The target was a helix-turn-helix transcriptional regulator from Roseibium.

Target sequence: MNATAEMLTSREQEAFASDTAIMTIDEVLADTKLGKTTVYELMATGTFPKSFKLVGKKMVWLRSEIEHWKRWRIEVSKGDERWHPPAE

Starting nanobody, numbered sequentially along the chain: QVQLQESGGGLVQAGDSLRLSCTTSGSILSFPTMGWFRQAPGEEREFGASIRGLGRTNYADSVKGRFTISRDNAKNTVYLQMNSLKAEDTAVYYCAASPRWYAYSESDYPYWGQGTQVTVSS

A model of the two together, with the target as the first chain:
């Protein structure tokens, strides 16, 4: 899947609906390259995917939600005038 | 400061289709979640549809299968395609925008358009 896609296709939407892979906080940090404090600040403002309880007190994220959020953030960054696409 | 402008409302017959548009005054990319709500005379405003990110959609049961929400980020526009319209769809339709990744209720949407009237004759 290409991180620069503008809108999800019907196939991508179906794939996201069926993807139940889960991520711990450490996996989220490694995948997004964000700091822990940043992730929790984004969650507090409602601008990051929500975690949920897996079993007991274990909090995890759906990988599909993290991937969708990252694709959105890339789209936002492409709209920033300071962002420069790779030279052809 | 953000302004939302709806258009495309009007009077149609039952069974007809109508497409609503909503443009944002700034970049629509400020709003991961966009939605359409509606309010019939004498009733509370109710959720119709929402779109999050690059195409994750949600619909009220009453419109599911008949209405389609979409967004065109390059045009700063969100659409509501309404097919198989019924008299019960008569309402003022409001575009709403949220900076939140998740927006489920009216209180999650700080920005609203003025509304556009849709009237469906039987």
């Amino acid at each position: 899947m290409n991180a620069t896609a503008e809108m999800l296709t019907s196939r991508e939407q179906e794939a996201f609906a069926s993807d139940t892979a889960i991520m711990t906080i450490d996996e989220v940090l490694a995948d997004t390259k964000l700091g822990k404090t940043t992730v929790y600040e984004l969650m507090a403002t409602g601008t990051f995917p929500k975690s949920f309880k897996l079993v007991g007190k274990k909090m995890v994220w759906l990988r599909s939600e993290i991937e969708h959020w990252k694709r959105w953030r890339i789209e936002v960054s492409k709209g920033d005038e300071r962002w420069h696409p790779p030279a052809e | 400061q953000v302004q939302l402008q709806e258009s495309g409302g009007g009077l149609v017959q039952a069974g007809d289709s109508l497409r609503l548009s909503c443009t944002t005054s700034g970049s629509i990319l400020s709003f991961p979640t966009m939605g359409w709500f509606r309010q019939a005379p004498g009733e509370e405003r109710e959720f119709g549809a929402s779109i999050r990110g690059l195409g994750r959609t949600n619909y009220a049961d009453s419109v599911k299968g008949r209405f389609t929400i979409s967004r065109d980020n390059a045009k700063n526009t969100v659409y509501l395609q309404m097919n198989s319209l019924k008299a019960e769809d008569t309402a003022v339709y409001y575009c709403a925008a949220s900076p939140r990744w998740y927006a489920y209720s009216e209180s999650d949407y700080p920005y609203w358009g003025q509304g556009t009237q849709v009237t469906v004759s039987s």

All structures were computed, and each effect on binding was inferred from the modelled interface rather than measured.

## Design 1: L54W

The predicted effect of L54W, in the binder's CDR2, was negative. Leucine had nestled against target M7, R71, W72 and E75, with its backbone hydrogen-bonded to H68 and to the backbone of L8. Tryptophan stayed with H68, R71 and E75 but lost M7, L8 and W72. Although binder N73 gained contact with W72, the bulky indole apparently fitted this site less well.

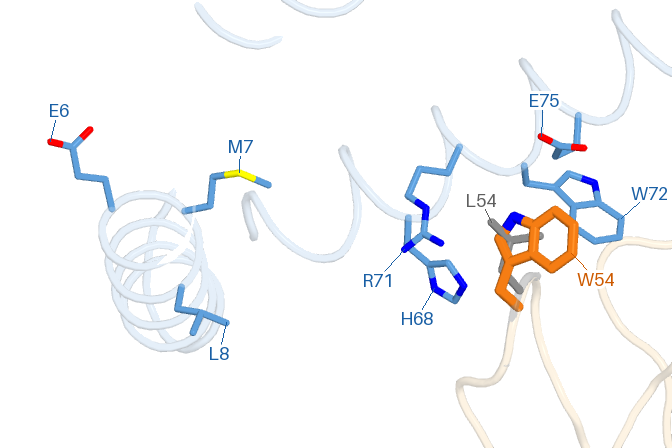
L54W, with the old side chain in gray, the new in orange, and target M7, L8, H68, R71, W72 and E75 in blue. Only one of the repeated predictions is pictured each time, with dashes for its possible hydrogen bonds; the text follows the consensus of the predictions, so the two can differ.

## Design 2: F31L

The CDR1 swap F31L had a neutral predicted effect and was not kept. Phenylalanine and leucine each only grazed target W72, suggesting that an aromatic ring was dispensable here.

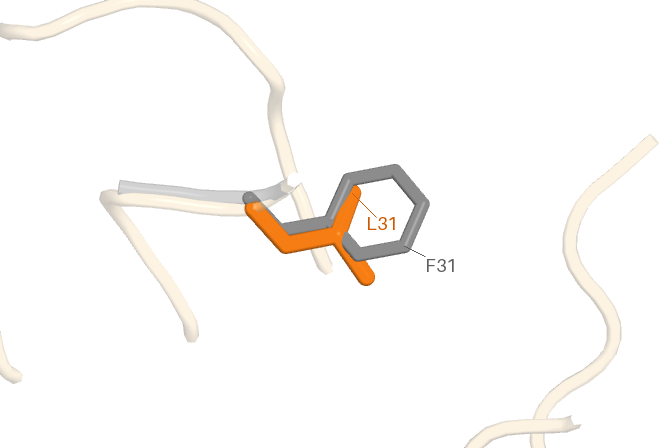
F31L, with no target residue near enough to draw.

## Design 3: Y102N

In CDR3, Y102N had a positive predicted effect and became the incumbent. Tyrosine had rested on target P49 and K50 and hydrogen-bonded to E65. Asparagine kept K50, lay against G46, and formed hydrogen bonds with the backbone of G46 and F48. Binder R100 also gained contact with target G46, as did binder Y104 with K50. The shorter polar side chain probably let CDR3 settle closer to this target loop.

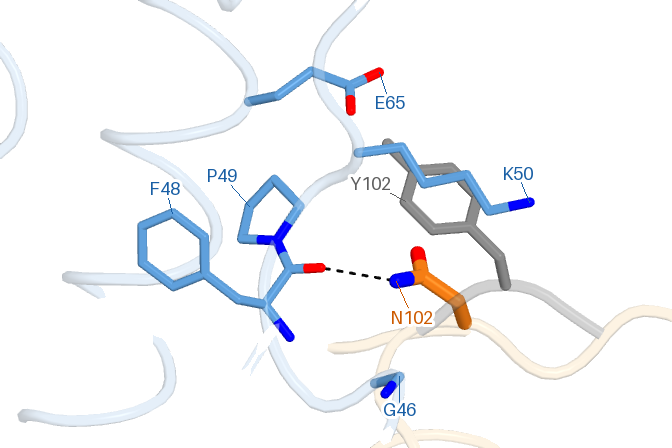
Y102N beside target G46, F48, P49, K50 and E65.

## Design 4: R56S

R56S, in CDR2, was predicted to be neutral, so arginine stayed. Its salt bridge with target E65 gave way to a glancing contact between serine and H68, and the pose shifted. That bridge may have been expendable because binder R52 also paired with E65 in the incumbent.

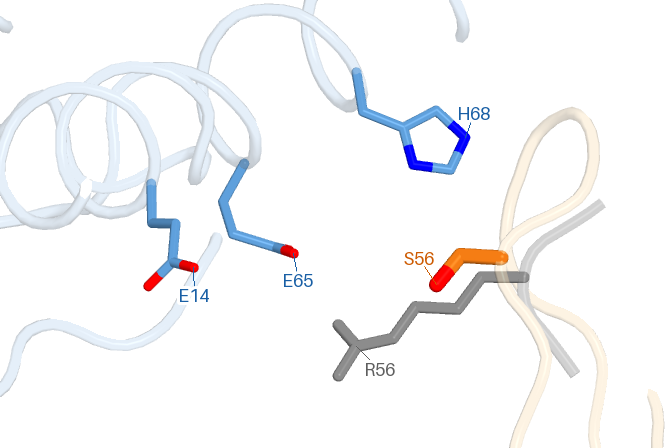
R56S with target E14, E65 and H68.

## Design 5: G55Y

For G55Y, also in CDR2, the predicted effect was positive, and the swap joined Y102N in the incumbent. Glycine had scarcely reached target H68, whereas tyrosine packed against it and made a backbone hydrogen bond to it. The binder shifted, bringing its L29 onto target E75. The ring plausibly supplied a packing surface against the target helix that glycine could not offer.

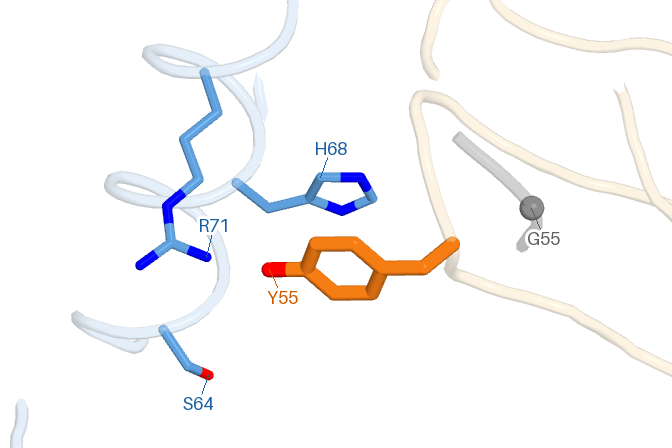
G55Y near target S64, H68 and R71.

## Design 6: R52N

The CDR2 swap R52N had a strongly negative predicted effect. Arginine had formed a salt bridge with target E65, which a short, uncharged asparagine cannot reproduce. The variant could not be placed reliably on the target, so the lost charge pair remained a likely but unconfirmed explanation.

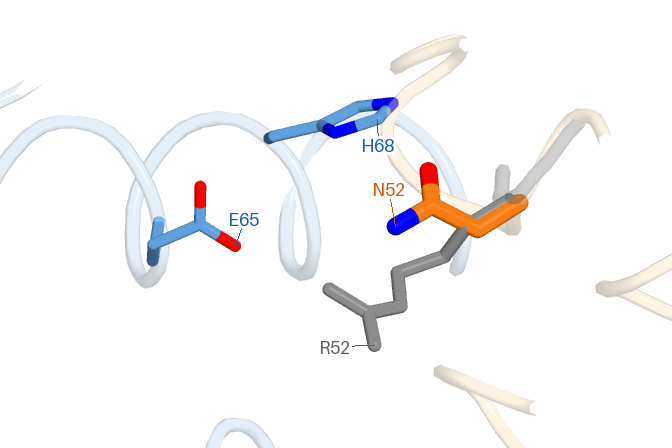
R52N overlaid on the earlier design's pose, with target E65 and H68.

## Design 7: E106F

E106F, in CDR3, left predicted binding about the same and was set aside. Neither glutamate nor phenylalanine engaged the target consistently, which probably explained why so large a chemical change mattered so little.

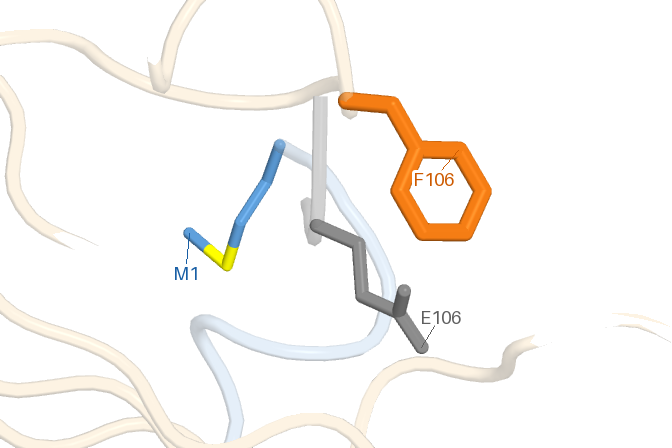
E106F with target M1.

## Design 8: N58Y

The prediction for N58Y in CDR2 was neutral, and the incumbent stood. Asparagine had brushed target M7 and L8, while tyrosine, despite its greater reach, found no lasting partner.

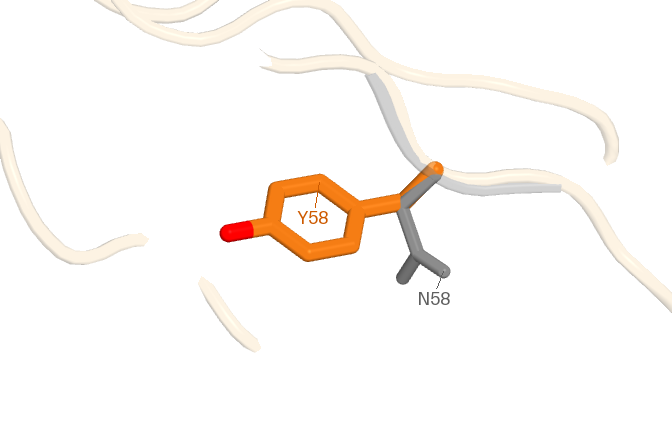
N58Y, with the old binder overlaid on the new pose and no target residue within drawing range.

## Design 9: R100G

A negative predicted effect followed the CDR3 swap R100G. Arginine had leaned on target G46, but glycine only skimmed G46 and T47, and the pose moved. Removing the side chain probably cost packing, and glycine's flexibility may also have loosened the neighbouring binder residues W101 and N102.

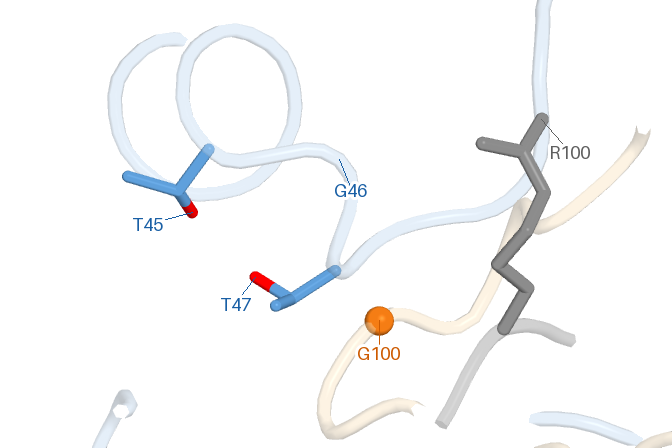
R100G beside target T45, G46 and T47.

## Design 10: S105G

S105G, further along CDR3, was neutral in the prediction and was not carried forward. Serine's faint contact with target N2 disappeared. In the shifted pose, binder Y55 reached target L8 and F16, but these contacts brought no evident net benefit.

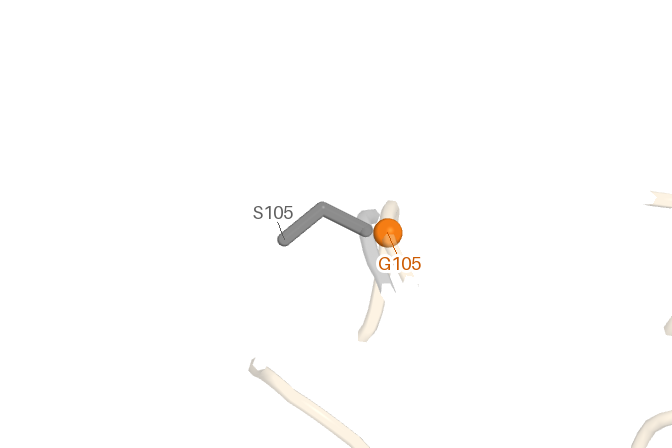
S105G, with the old binder placed on the new pose and no target residue close enough to show.

## Design 11: S105R

At the same position, S105R also had a neutral predicted effect, so serine remained. The pose shifted, and arginine lost the light touch on target N2 without establishing another contact. Since both glycine and arginine were tolerated, this side chain seemed to contribute little.

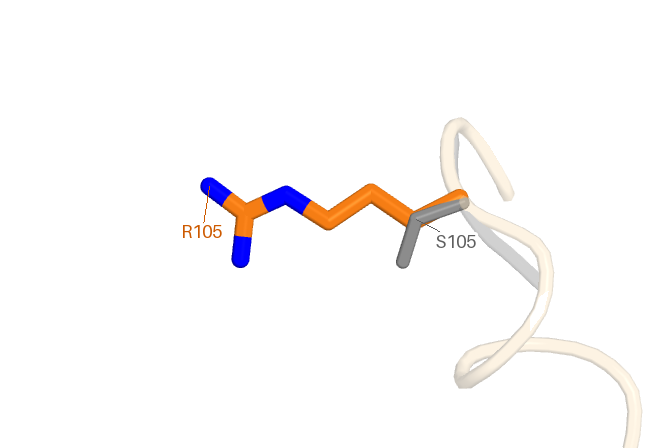
S105R, with the old binder superposed on the new pose and no target residue near enough to draw.

## Design 12: L54Y

The predicted effect of L54Y in CDR2 was neutral, and leucine was retained. Tyrosine preserved the contacts with target H68, R71, W72 and E75, adding hydrogen bonds to E75 and the R71 backbone. As the pose shifted, binder L29 gained a backbone hydrogen bond to target W72 and binder N73 packed against it, but binder Y55 lost its hydrogen bond to H68. Gains and losses may have cancelled. The site could thus hold an aromatic ring, although the larger tryptophan had fared worse in the starting design.

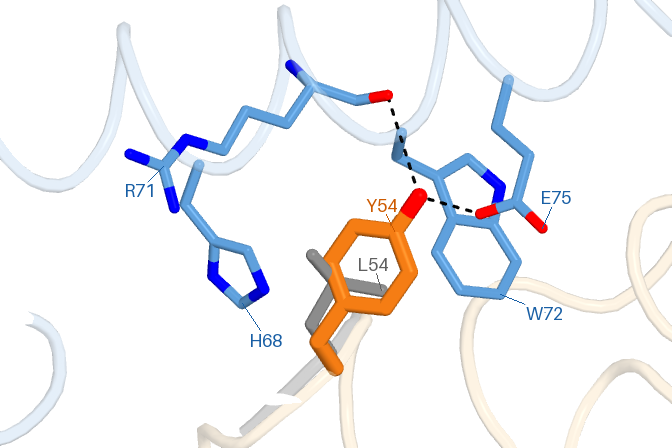
L54Y among target H68, R71, W72 and E75, with the old binder overlaid on the new pose.

## Design 13: Y59W

Y59W, in CDR2, made no appreciable difference to predicted binding and was dropped. Neither ring held a persistent contact with the target. A shift in pose took binder L54 off target E75, apparently at little cost.

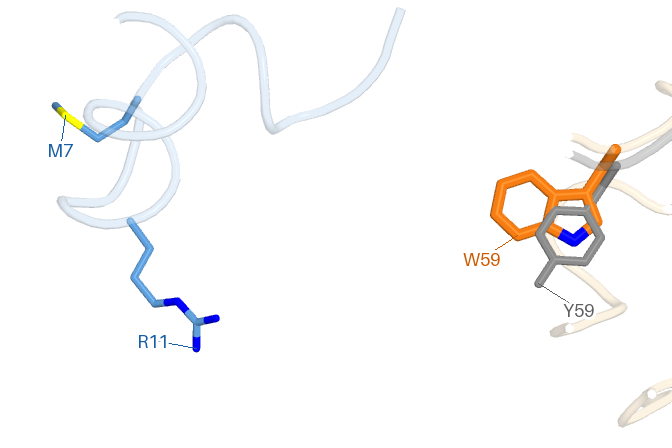
Y59W with target M7 and R11.

## Design 14: F31D

For the CDR1 swap F31D, the predicted effect was strongly negative. Phenylalanine had made only marginal contact with target W72, and the variant yielded no trustworthy pose, so the contacts did not explain the loss. Because leucine had been tolerated earlier, a hydrophobic residue here may support the shape of CDR1 in a way that charged aspartate cannot.

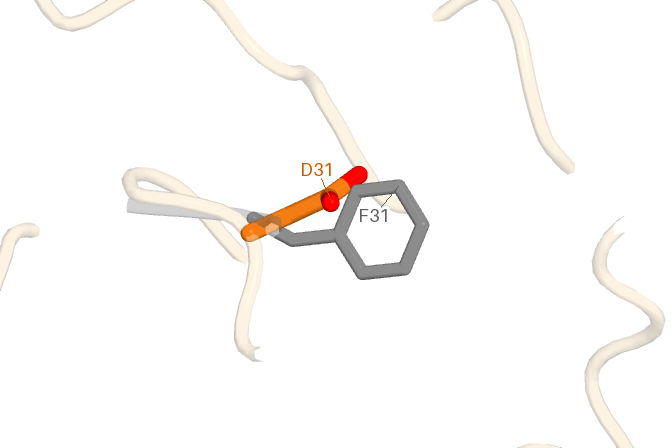
F31D overlaid on the earlier design's pose, with no target residue close enough to show.

## Design 15: Y55Q

Y55Q, in CDR2, had a negative predicted effect. Tyrosine's packing and backbone hydrogen bond with target H68 dwindled to a slight touch, and the pose shifted. With both glycine and glutamine inferior, the broad, rigid ring appeared to be what secured this contact.

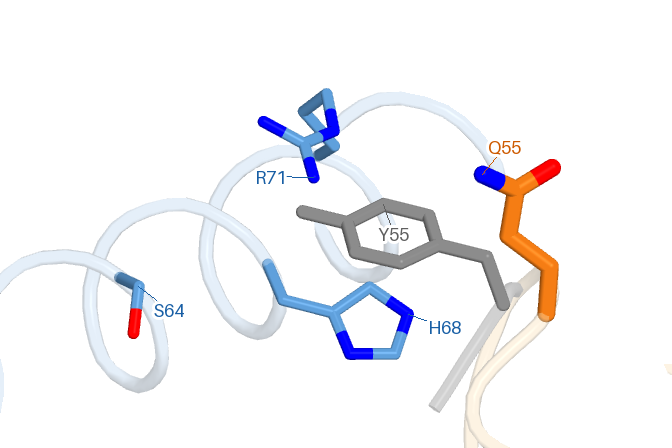
Y55Q near target S64, H68 and R71.

## Design 16: L29F

The predicted effect of L29F, in CDR1, was large and negative. Leucine had fitted against target W72, E75 and V76. Phenylalanine kept W72 and E75 but lost V76, and the binder adopted a different pose. As both residues are hydrophobic, the likely cause was shape, with a flat ring suiting this helical surface less well than a branched chain.

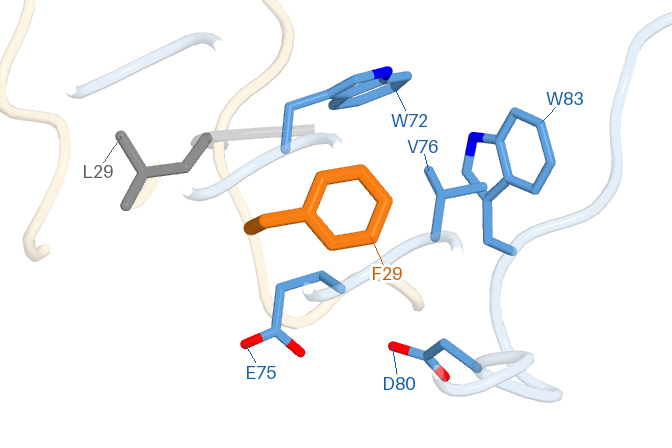
L29F with target W72, E75, V76, D80 and W83, the old binder overlaid on the new pose.

## The final design and the target's preferences

The best design was design 5, which carried Y102N and G55Y and was predicted to bind far better than the starting nanobody, with a confidently modelled interface.

Final sequence: QVQLQESGGGLVQAGDSLRLSCTTSGSILSFPTMGWFRQAPGEEREFGASIRGLYRTNYADSVKGRFTISRDNAKNTVYLQMNSLKAEDTAVYYCAASPRWNAYSESDYPYWGQGTQVTVSS

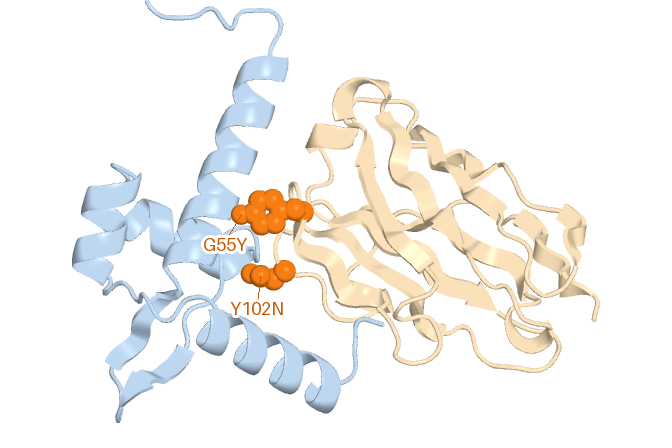
The final complex, with the target pale blue, the binder pale orange, and the side chains changed by G55Y and Y102N as orange spheres.

The predictions favored a binder that engaged both the target's helical face from E65 to V76 and its loop from G46 to K50. On the helix, binder L29, P32, L54 and framework R71 gathered around target W72, while Y55 covered target H68. The favored side chains were leucine at 29, leucine or tyrosine at 54, and tyrosine at 55. Target E65 called for arginine at binder position 52, whereas the salt bridge from R56 was dispensable.

At the target loop, the predictions favored backbone hydrogen bonding by a compact asparagine at binder position 102, flanked by packing from R100 and Y104. Binder W101 linked this loop to target H68, W69 and W72, although its importance, like that of P32, R71 and Y104 in the binder, was never tested by a swap.

The swaps to avoid, by these predictions, were phenylalanine at 29, tryptophan at 54, asparagine at 52, glutamine at 55, glycine at 100, and aspartate in place of a hydrophobic residue at 31. Those tried at the binder's peripheral positions 58, 59, 105 and 106 offered no predicted gain.